Interviewer: What is the target, and where does the binder sit?

Designer: It is a DUF4242 domain-containing protein from Acidobacteriota. A nanobody is modelled against a site formed by loops, helices and a short stretch of strand. Every structure and outcome here is a computed prediction, and none is a laboratory measurement.

Interviewer: These are the sequences, each numbered sequentially, without an antibody numbering scheme.

Target: MTTIDSAPAVPAPKTGLKRYMVVRTFPPGALAGLDATAKKNVNTRNSSQGVSWVYSYANADKTKTFCIYEGPSEQAIRDAASANKIPIDYIVEIPVVLTSR

Starting nanobody: QVQLVESGGGLVQAGGSLRLSCAASGFTDGPLVTAWYRQAPGKEREWVAAISDEGDSKKYADSVKGRFTISRDNAKNTVYLQMNSLKPEDTAVYYCYVMNGKNYWGQGTQVTVSA

Predicted starting complex, target first:
């Protein structure tokens, strides 16, 4: 029996979770303290809301970030951001993957 | 009614020390991620040091490592910058920055280091 061996460039969220993109704005240097310890604390607070931080993109001086999360709802993403006391410009659910192919 | 008030600036000779304070009020949700920035005349504002909301992560700009120490007193909602071995190049207005759902700035405190 052959399983569908799909290795998409972007894996689907875990069952019961949705994918969100969060845009944030910071002054230059505001993220300098985001070391392994700080990231561990962020991930712990996210987990208490059922939220996982997947990865983020940022511009060169890290004044604009595009953060990818998995979570049960937009409200859970907002609650996780509130627990971490980080700003949100806006959130959008991004369930559709568009690829170059 | 969120307010950040910096204090502790002044005139000091090179090699001297100062301690800056940033007292935060009007925030209702506990300890705050806080950083110090500075701006010398004719220059852009630059990051100096940061401390996490729990105090377990501290970072410094290369220009101040080993001379400046950031700390916090969560009972007073205050963050400190201990500045030792001061140099004329440290002369600037020092600004407190707080990240708490938004980006907040204090009004600044002047530090002047004479030769």
């Amino acid at each position: 029996m052959t399983t569908i061996d799909s290795a998409p460039a972007v894996p689907a969220p875990k069952t019961g979770l949705k994918r969100y993109m969060v845009v944030r704005t910071f002054p230059p240097g505001a993220l300098a303290g985001l070391d392994a310890t700080a990231k561990k604390n962020v991930n712990t607070r996210n987990s208490s809301q059922g939220v996982s931080w997947v990865y983020s993109y940022a511009n060169a001086d890290k004044t604009k970030t595009f953060c990818i999360y998995e979570g049960p709802s937009e409200q859970a993403i907002r609650d996780a951001a509130s627990a971490n006391k980080i700003p949100i410009d806006y959130i959008v659910e991004i369930p559709v993957v568009l690829t170059s192919r | 009614q969120v307010q950040l008030v910096e204090s502790g600036g002044g005139l000091v000779q090179a090699g001297g020390s100062l301690r800056l304070s940033c007292a935060a009020s009007g925030f209702t949700d506990g300890p705050l991620v806080t950083a110090w920035y500075r701006q010398a005349p004719g220059k852009e504002r630059e990051w100096v040091a940061a401390i996490s909301d729990e105090g377990d992560s501290k970072k410094y700009a290369d220009s101040v490592k080993g001379r400046f120490t950031i700390s916090r007193d969560n009972a007073k909602n205050t963050v400190y910058l201990q500045m030792n071995s001061l140099k004329p190049e440290d002369t600037a207005v020092y600004y407190c920055y707080v990240m708490n759902g938004k980006n907040y700035w204090g009004q600044g405190t002047q530090v002047t280091v004479s030769a």

The start is our first working design, and each variant is compared with the working design of the moment. What does N103->L do in the nanobody's CDR3 loop?

Designer: Predicted binding is weaker. N103 hydrogen-bonds to the backbone of target T25, which leucine's side chain cannot do. That may explain the loss, although the variant's pose is uncertain.

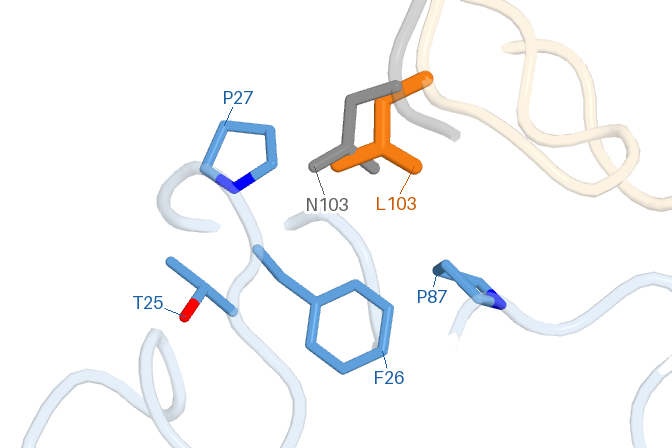
N103->L near target T25, F26 and P87, with the old side chain gray, the new one orange and target residues blue. Dashes in these pictures mark polar contacts in a single prediction; the text follows the consensus of the predictions, so the two can differ.

Interviewer: And Y97->K, also in CDR3?

Designer: It is a much poorer predicted binder. Y97 rests against target P27 and A30. No reliable pose emerges, but a flexible, charged lysine plausibly suits that nonpolar patch badly.

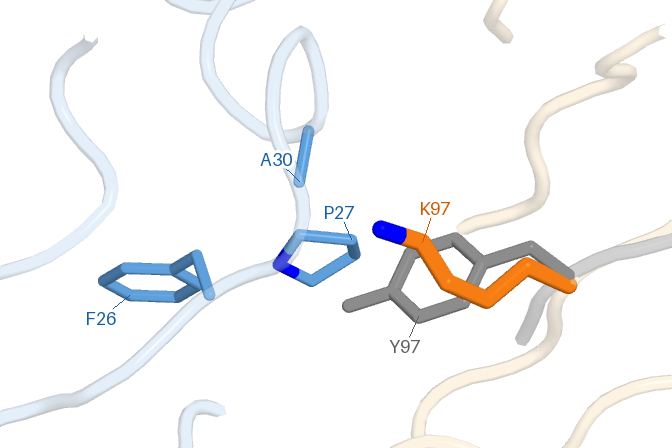
Y97->K near target P27 and A30, laid onto the earlier pose.

Interviewer: What about D29->E in CDR1 together with N100->R in CDR3?

Designer: The pair is predicted to impair binding greatly. D29 hydrogen-bonds through backbone to target K85, which N100 only grazes. Arginine might repel that lysine, but the pose is doubtful and the replacements' effects cannot be separated.

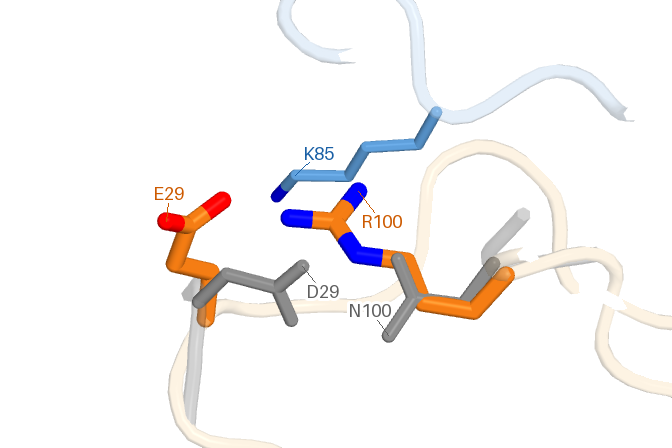
D29->E and N100->R near target K85, laid onto the earlier pose.

Interviewer: How does Y97->I fare?

Designer: Predicted binding is far weaker, with no dependable pose. Isoleucine is nonpolar but lacks the ring that meets target P27 and A30, so hydrophobicity alone seems insufficient.

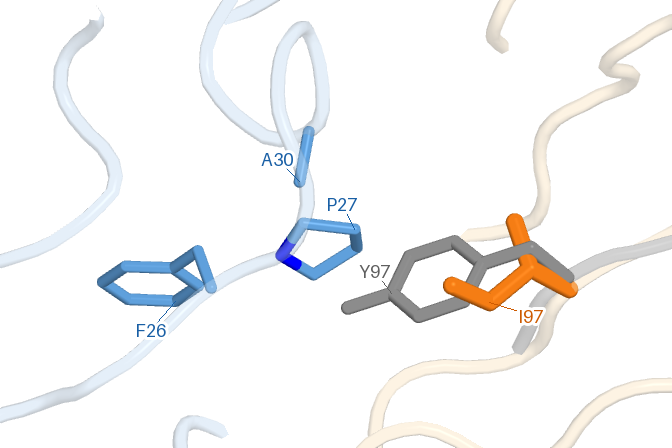
Y97->I near target P27 and A30, laid onto the earlier pose.

Interviewer: Suppose CDR3 takes both G101->L and N103->D?

Designer: That makes a much poorer predicted binder. Originally G101 forms a backbone-to-backbone hydrogen bond with target K85, and N103 bonds to target T25. Aspartate cannot donate that bond as asparagine can, but the unsettled pose and paired replacements leave the cause open.

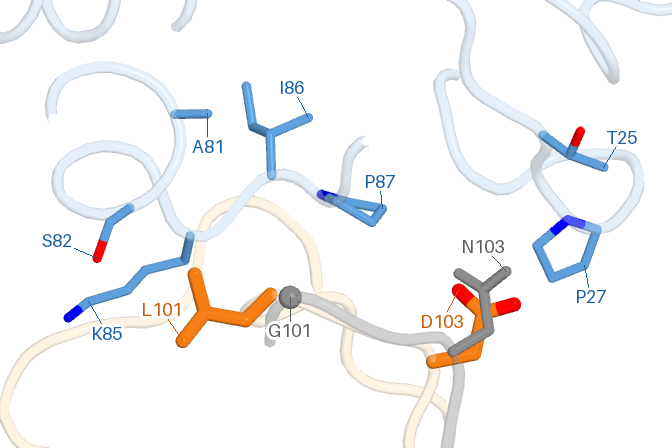
G101->L and N103->D near target T25, K85 and P87.

Interviewer: And N103->F?

Designer: It is predicted to impair binding severely. The placement is unreliable, but phenylalanine, like leucine, has no side-chain donor for the backbone of target T25.

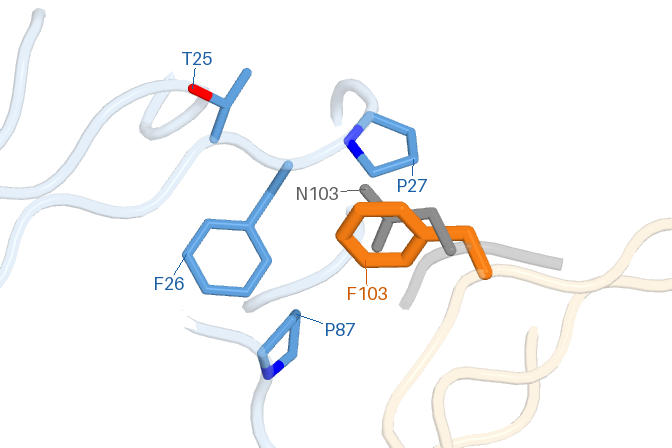
N103->F near target T25, F26 and P87.

Interviewer: What happens with Y97->F?

Designer: Predicted binding is much weaker, and the pose unresolved. Phenylalanine keeps the ring and drops only the hydroxyl, so Y97's packing against target P27 and A30 does not explain this. Something particular to tyrosine appears to matter.

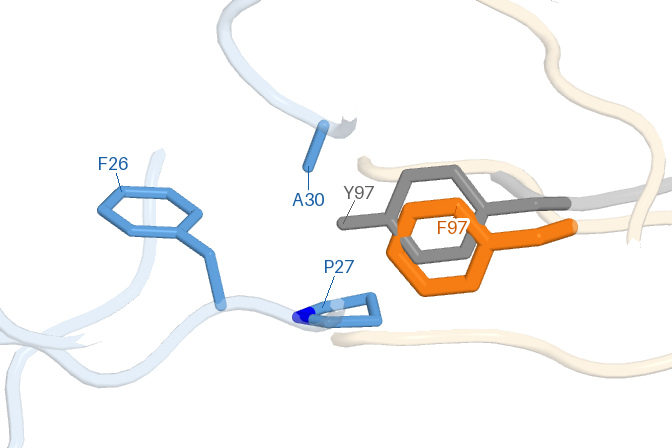
Y97->F near target F26, P27 and A30.

Interviewer: How about G101->I with N103->S?

Designer: This variant is a poorer predicted binder, without a trustworthy pose. Branched isoleucine could disturb the backbone bond to target K85, or serine could be too short to reach target T25.

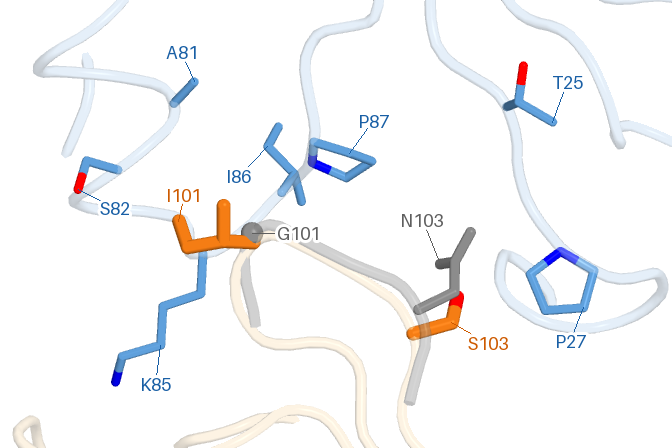
G101->I and N103->S near target T25, K85 and P87.

Interviewer: And G101->W alone?

Designer: Predicted binding is weaker. Tryptophan may be too bulky where the nanobody's backbone meets that of target K85, though the model cannot place this variant with confidence.

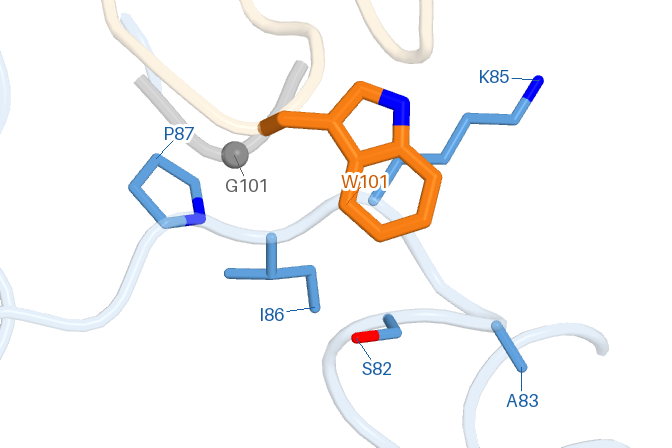
G101->W near target S82, K85 and P87.

Interviewer: What does G101->N do?

Designer: It is predicted to improve binding, and joins the working design. The backbone bond with target K85 persists, so glycine is not required. A modest polar side chain seems to fit, although the unchanged contact does not explain the gain.

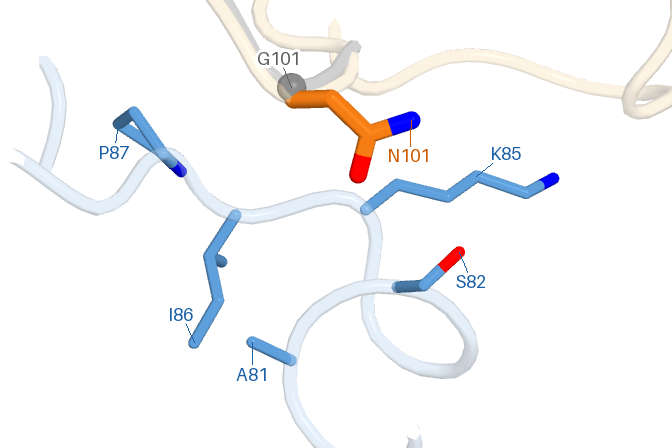
G101->N near target S82, K85 and P87.

Interviewer: What about D53->A in CDR2?

Designer: Predicted binding is essentially unchanged, so D53 stays. Its salt bridge with target R45 disappears, and alanine makes no lasting contact. That bridge seems dispensable, perhaps because neighboring E54 can also pair with the arginine.

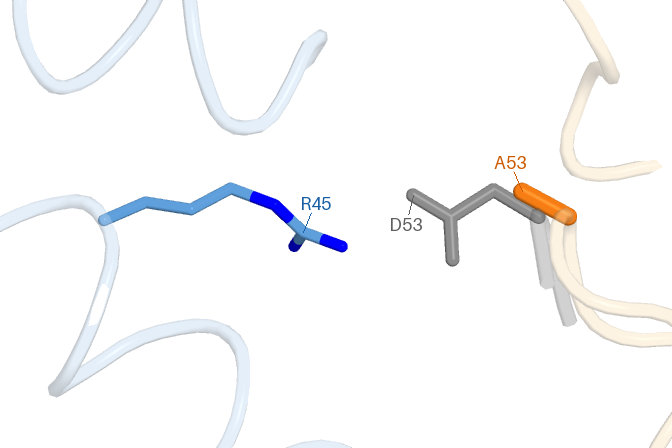
D53->A near target R45.

Interviewer: And N103->H?

Designer: This is a better predicted binder and becomes the working design. Histidine preserves the hydrogen bond to target T25's backbone and adds packing against F26 and P87. It probably succeeds by combining a ring with a donor, which phenylalanine lacks.

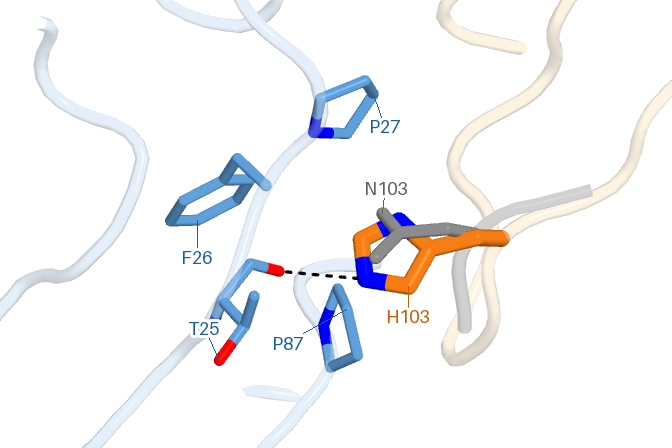
N103->H near target T25, F26 and P87.

Interviewer: How does N100->Y fare?

Designer: Predicted binding is stronger, and the replacement is kept. Where asparagine only brushed target K85, tyrosine lies against it, plausibly using its ring to cover the lysine's hydrocarbon stem. Other contacts shift too: nanobody L32 gains packing on target L34, and E54 on target N41, while nanobody P31 loses its backbone bond to K85.

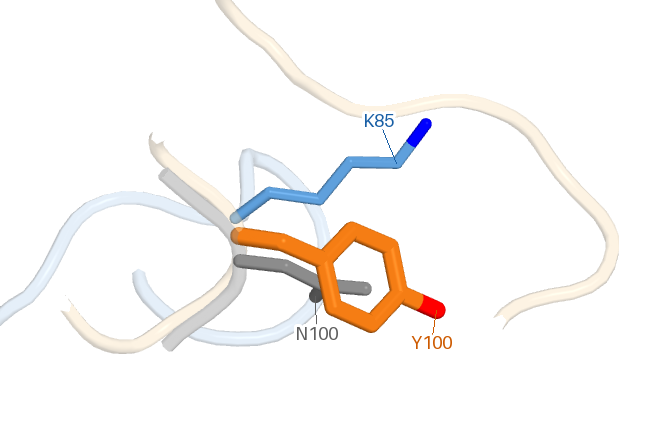
N100->Y near target K85.

Interviewer: What about L32->F in CDR1?

Designer: Predicted binding stays about level, so the working design keeps leucine. L32 touches target L34 and I86, whereas phenylalanine touches V42, K85 and I86. Nanobody D29 and G30 lose backbone bonds to K85 while D53 gains a salt bridge to target R45, so the changes may cancel.

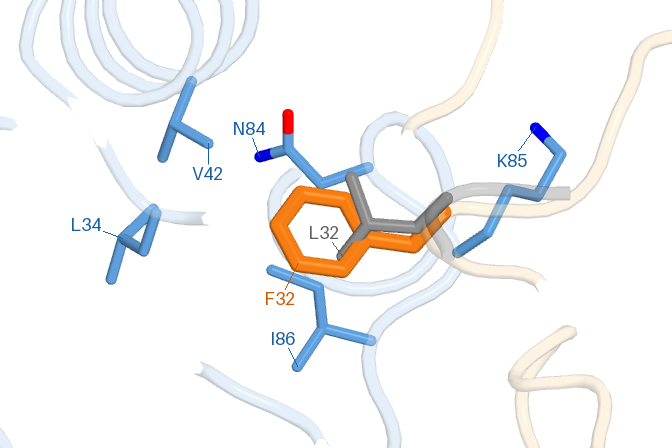
L32->F near target L34, V42, K85 and I86.

Interviewer: And M99->I in CDR3?

Designer: It is predicted to impair binding. Methionine contacts target F26, A30 and P87, while isoleucine retains only F26 and P87. Nanobody E54 also loses its hold on target N41. The longer, unbranched chain apparently fits this nonpolar surface better.

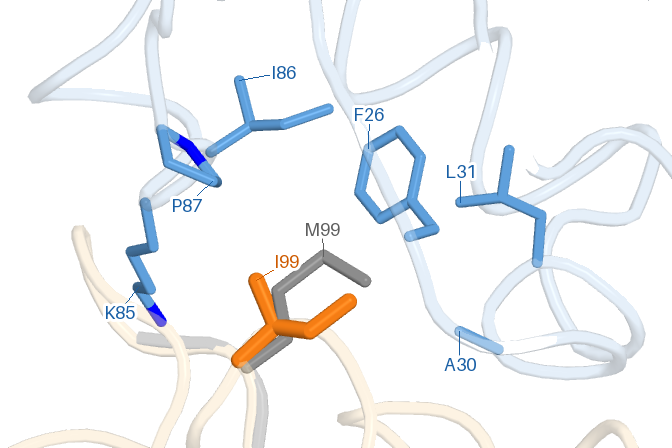
M99->I near target F26, A30 and P87.

Interviewer: What happens with Y100->D?

Designer: The result is a poorer predicted binder. Aspartate still touches target K85, but nanobody D29 loses its salt bridge to that lysine, and L32 its packing on target L34. Tyrosine's broad ring seems more useful here than an opposite charge.

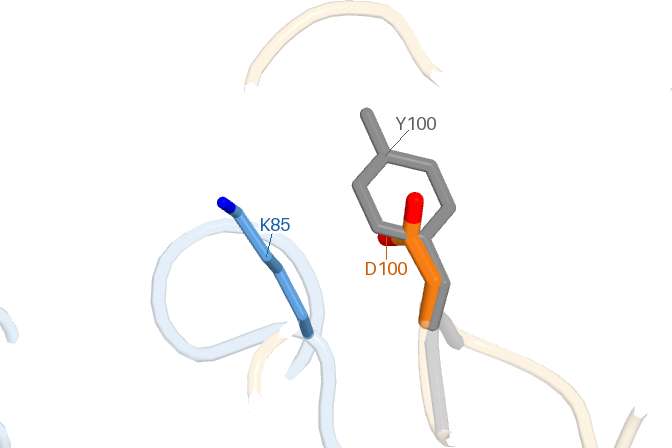
Y100->D near target K85.

Interviewer: And L32->Q?

Designer: Predicted binding is weaker. Leucine's contacts with target L34 and I86 vanish, and glutamine finds no stable partner. Nanobody G30 also loses its backbone bond to target K85. Since phenylalanine is tolerated, this position appears to need a hydrophobic side chain.

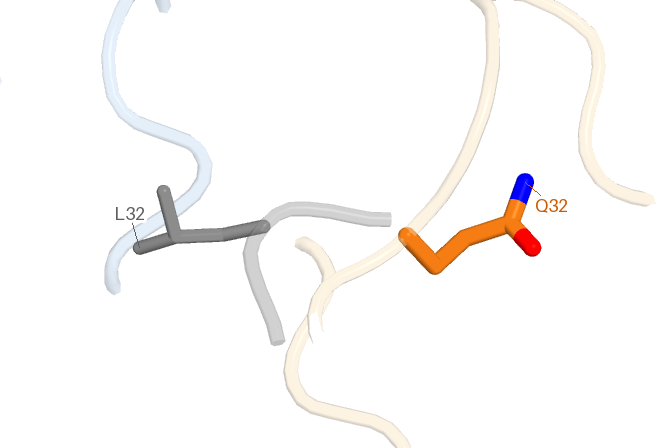
L32->Q with the old binder laid onto the new pose and no target residue close enough to draw.

Interviewer: What about L32->F together with S52->V in CDR2?

Designer: The pair is predicted to improve binding, and both are kept. F32 again trades target L34 for V42 and K85 while retaining I86. Serine scarcely reaches target G33, but valine nestles against G33, L34 and A38. Because L32->F alone is neutral, valine's nonpolar packing probably supplies the gain, though it may depend on F32.

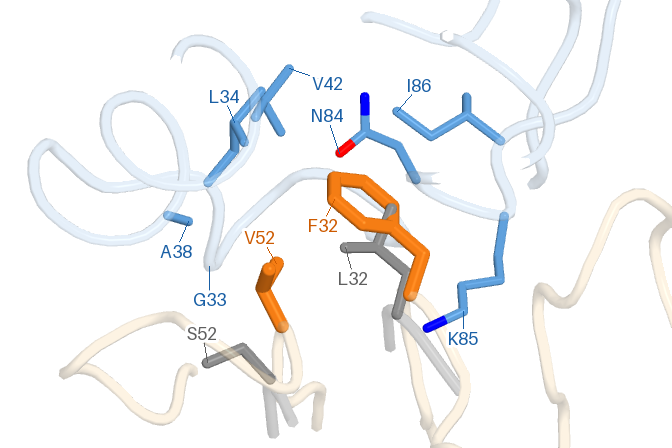
L32->F and S52->V near target G33, L34, A38, V42 and I86.

Interviewer: Which design is best overall?

Designer: That one, carrying L32->F, S52->V, N100->Y, G101->N and N103->H. Its predicted binding is far stronger than the start's, and its interface is modelled confidently.

Final nanobody: QVQLVESGGGLVQAGGSLRLSCAASGFTDGPFVTAWYRQAPGKEREWVAAIVDEGDSKKYADSVKGRFTISRDNAKNTVYLQMNSLKPEDTAVYYCYVMYNKHYWGQGTQVTVSA

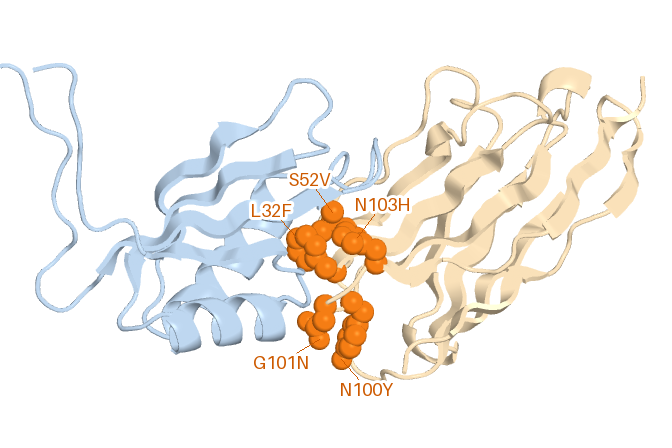
The whole final complex, with the target pale blue, the binder pale orange and side chains that differ from the start as orange spheres.

Interviewer: So what does this target want from a binder?

Designer: The predictions favor nonpolar packing combined with backbone hydrogen bonds. In CDR3, they favor tyrosine at 97 against target P27, methionine at 99 against F26, I86 and P87, and histidine at 103, bonding to T25 while packing beside it. Target K85 is a hub, met by nanobody Y100, N101, D29 and G30. Hydrophobic side chains at 32 and 52 suit the surface around target L34, A38, V42 and I86.

Framework Y37, W47 and W105 cover the target loop from P27 to A32, and nanobody E54, D56 and S57 add polar contacts around target D35, T37, N41 and R45, though no variant tests those nanobody positions. D53's salt bridge looks optional.

The predictions argue against replacing Y97, even with phenylalanine, and against glutamine at 32, isoleucine at 99, aspartate at 100, tryptophan at 101 and purely nonpolar side chains at 103.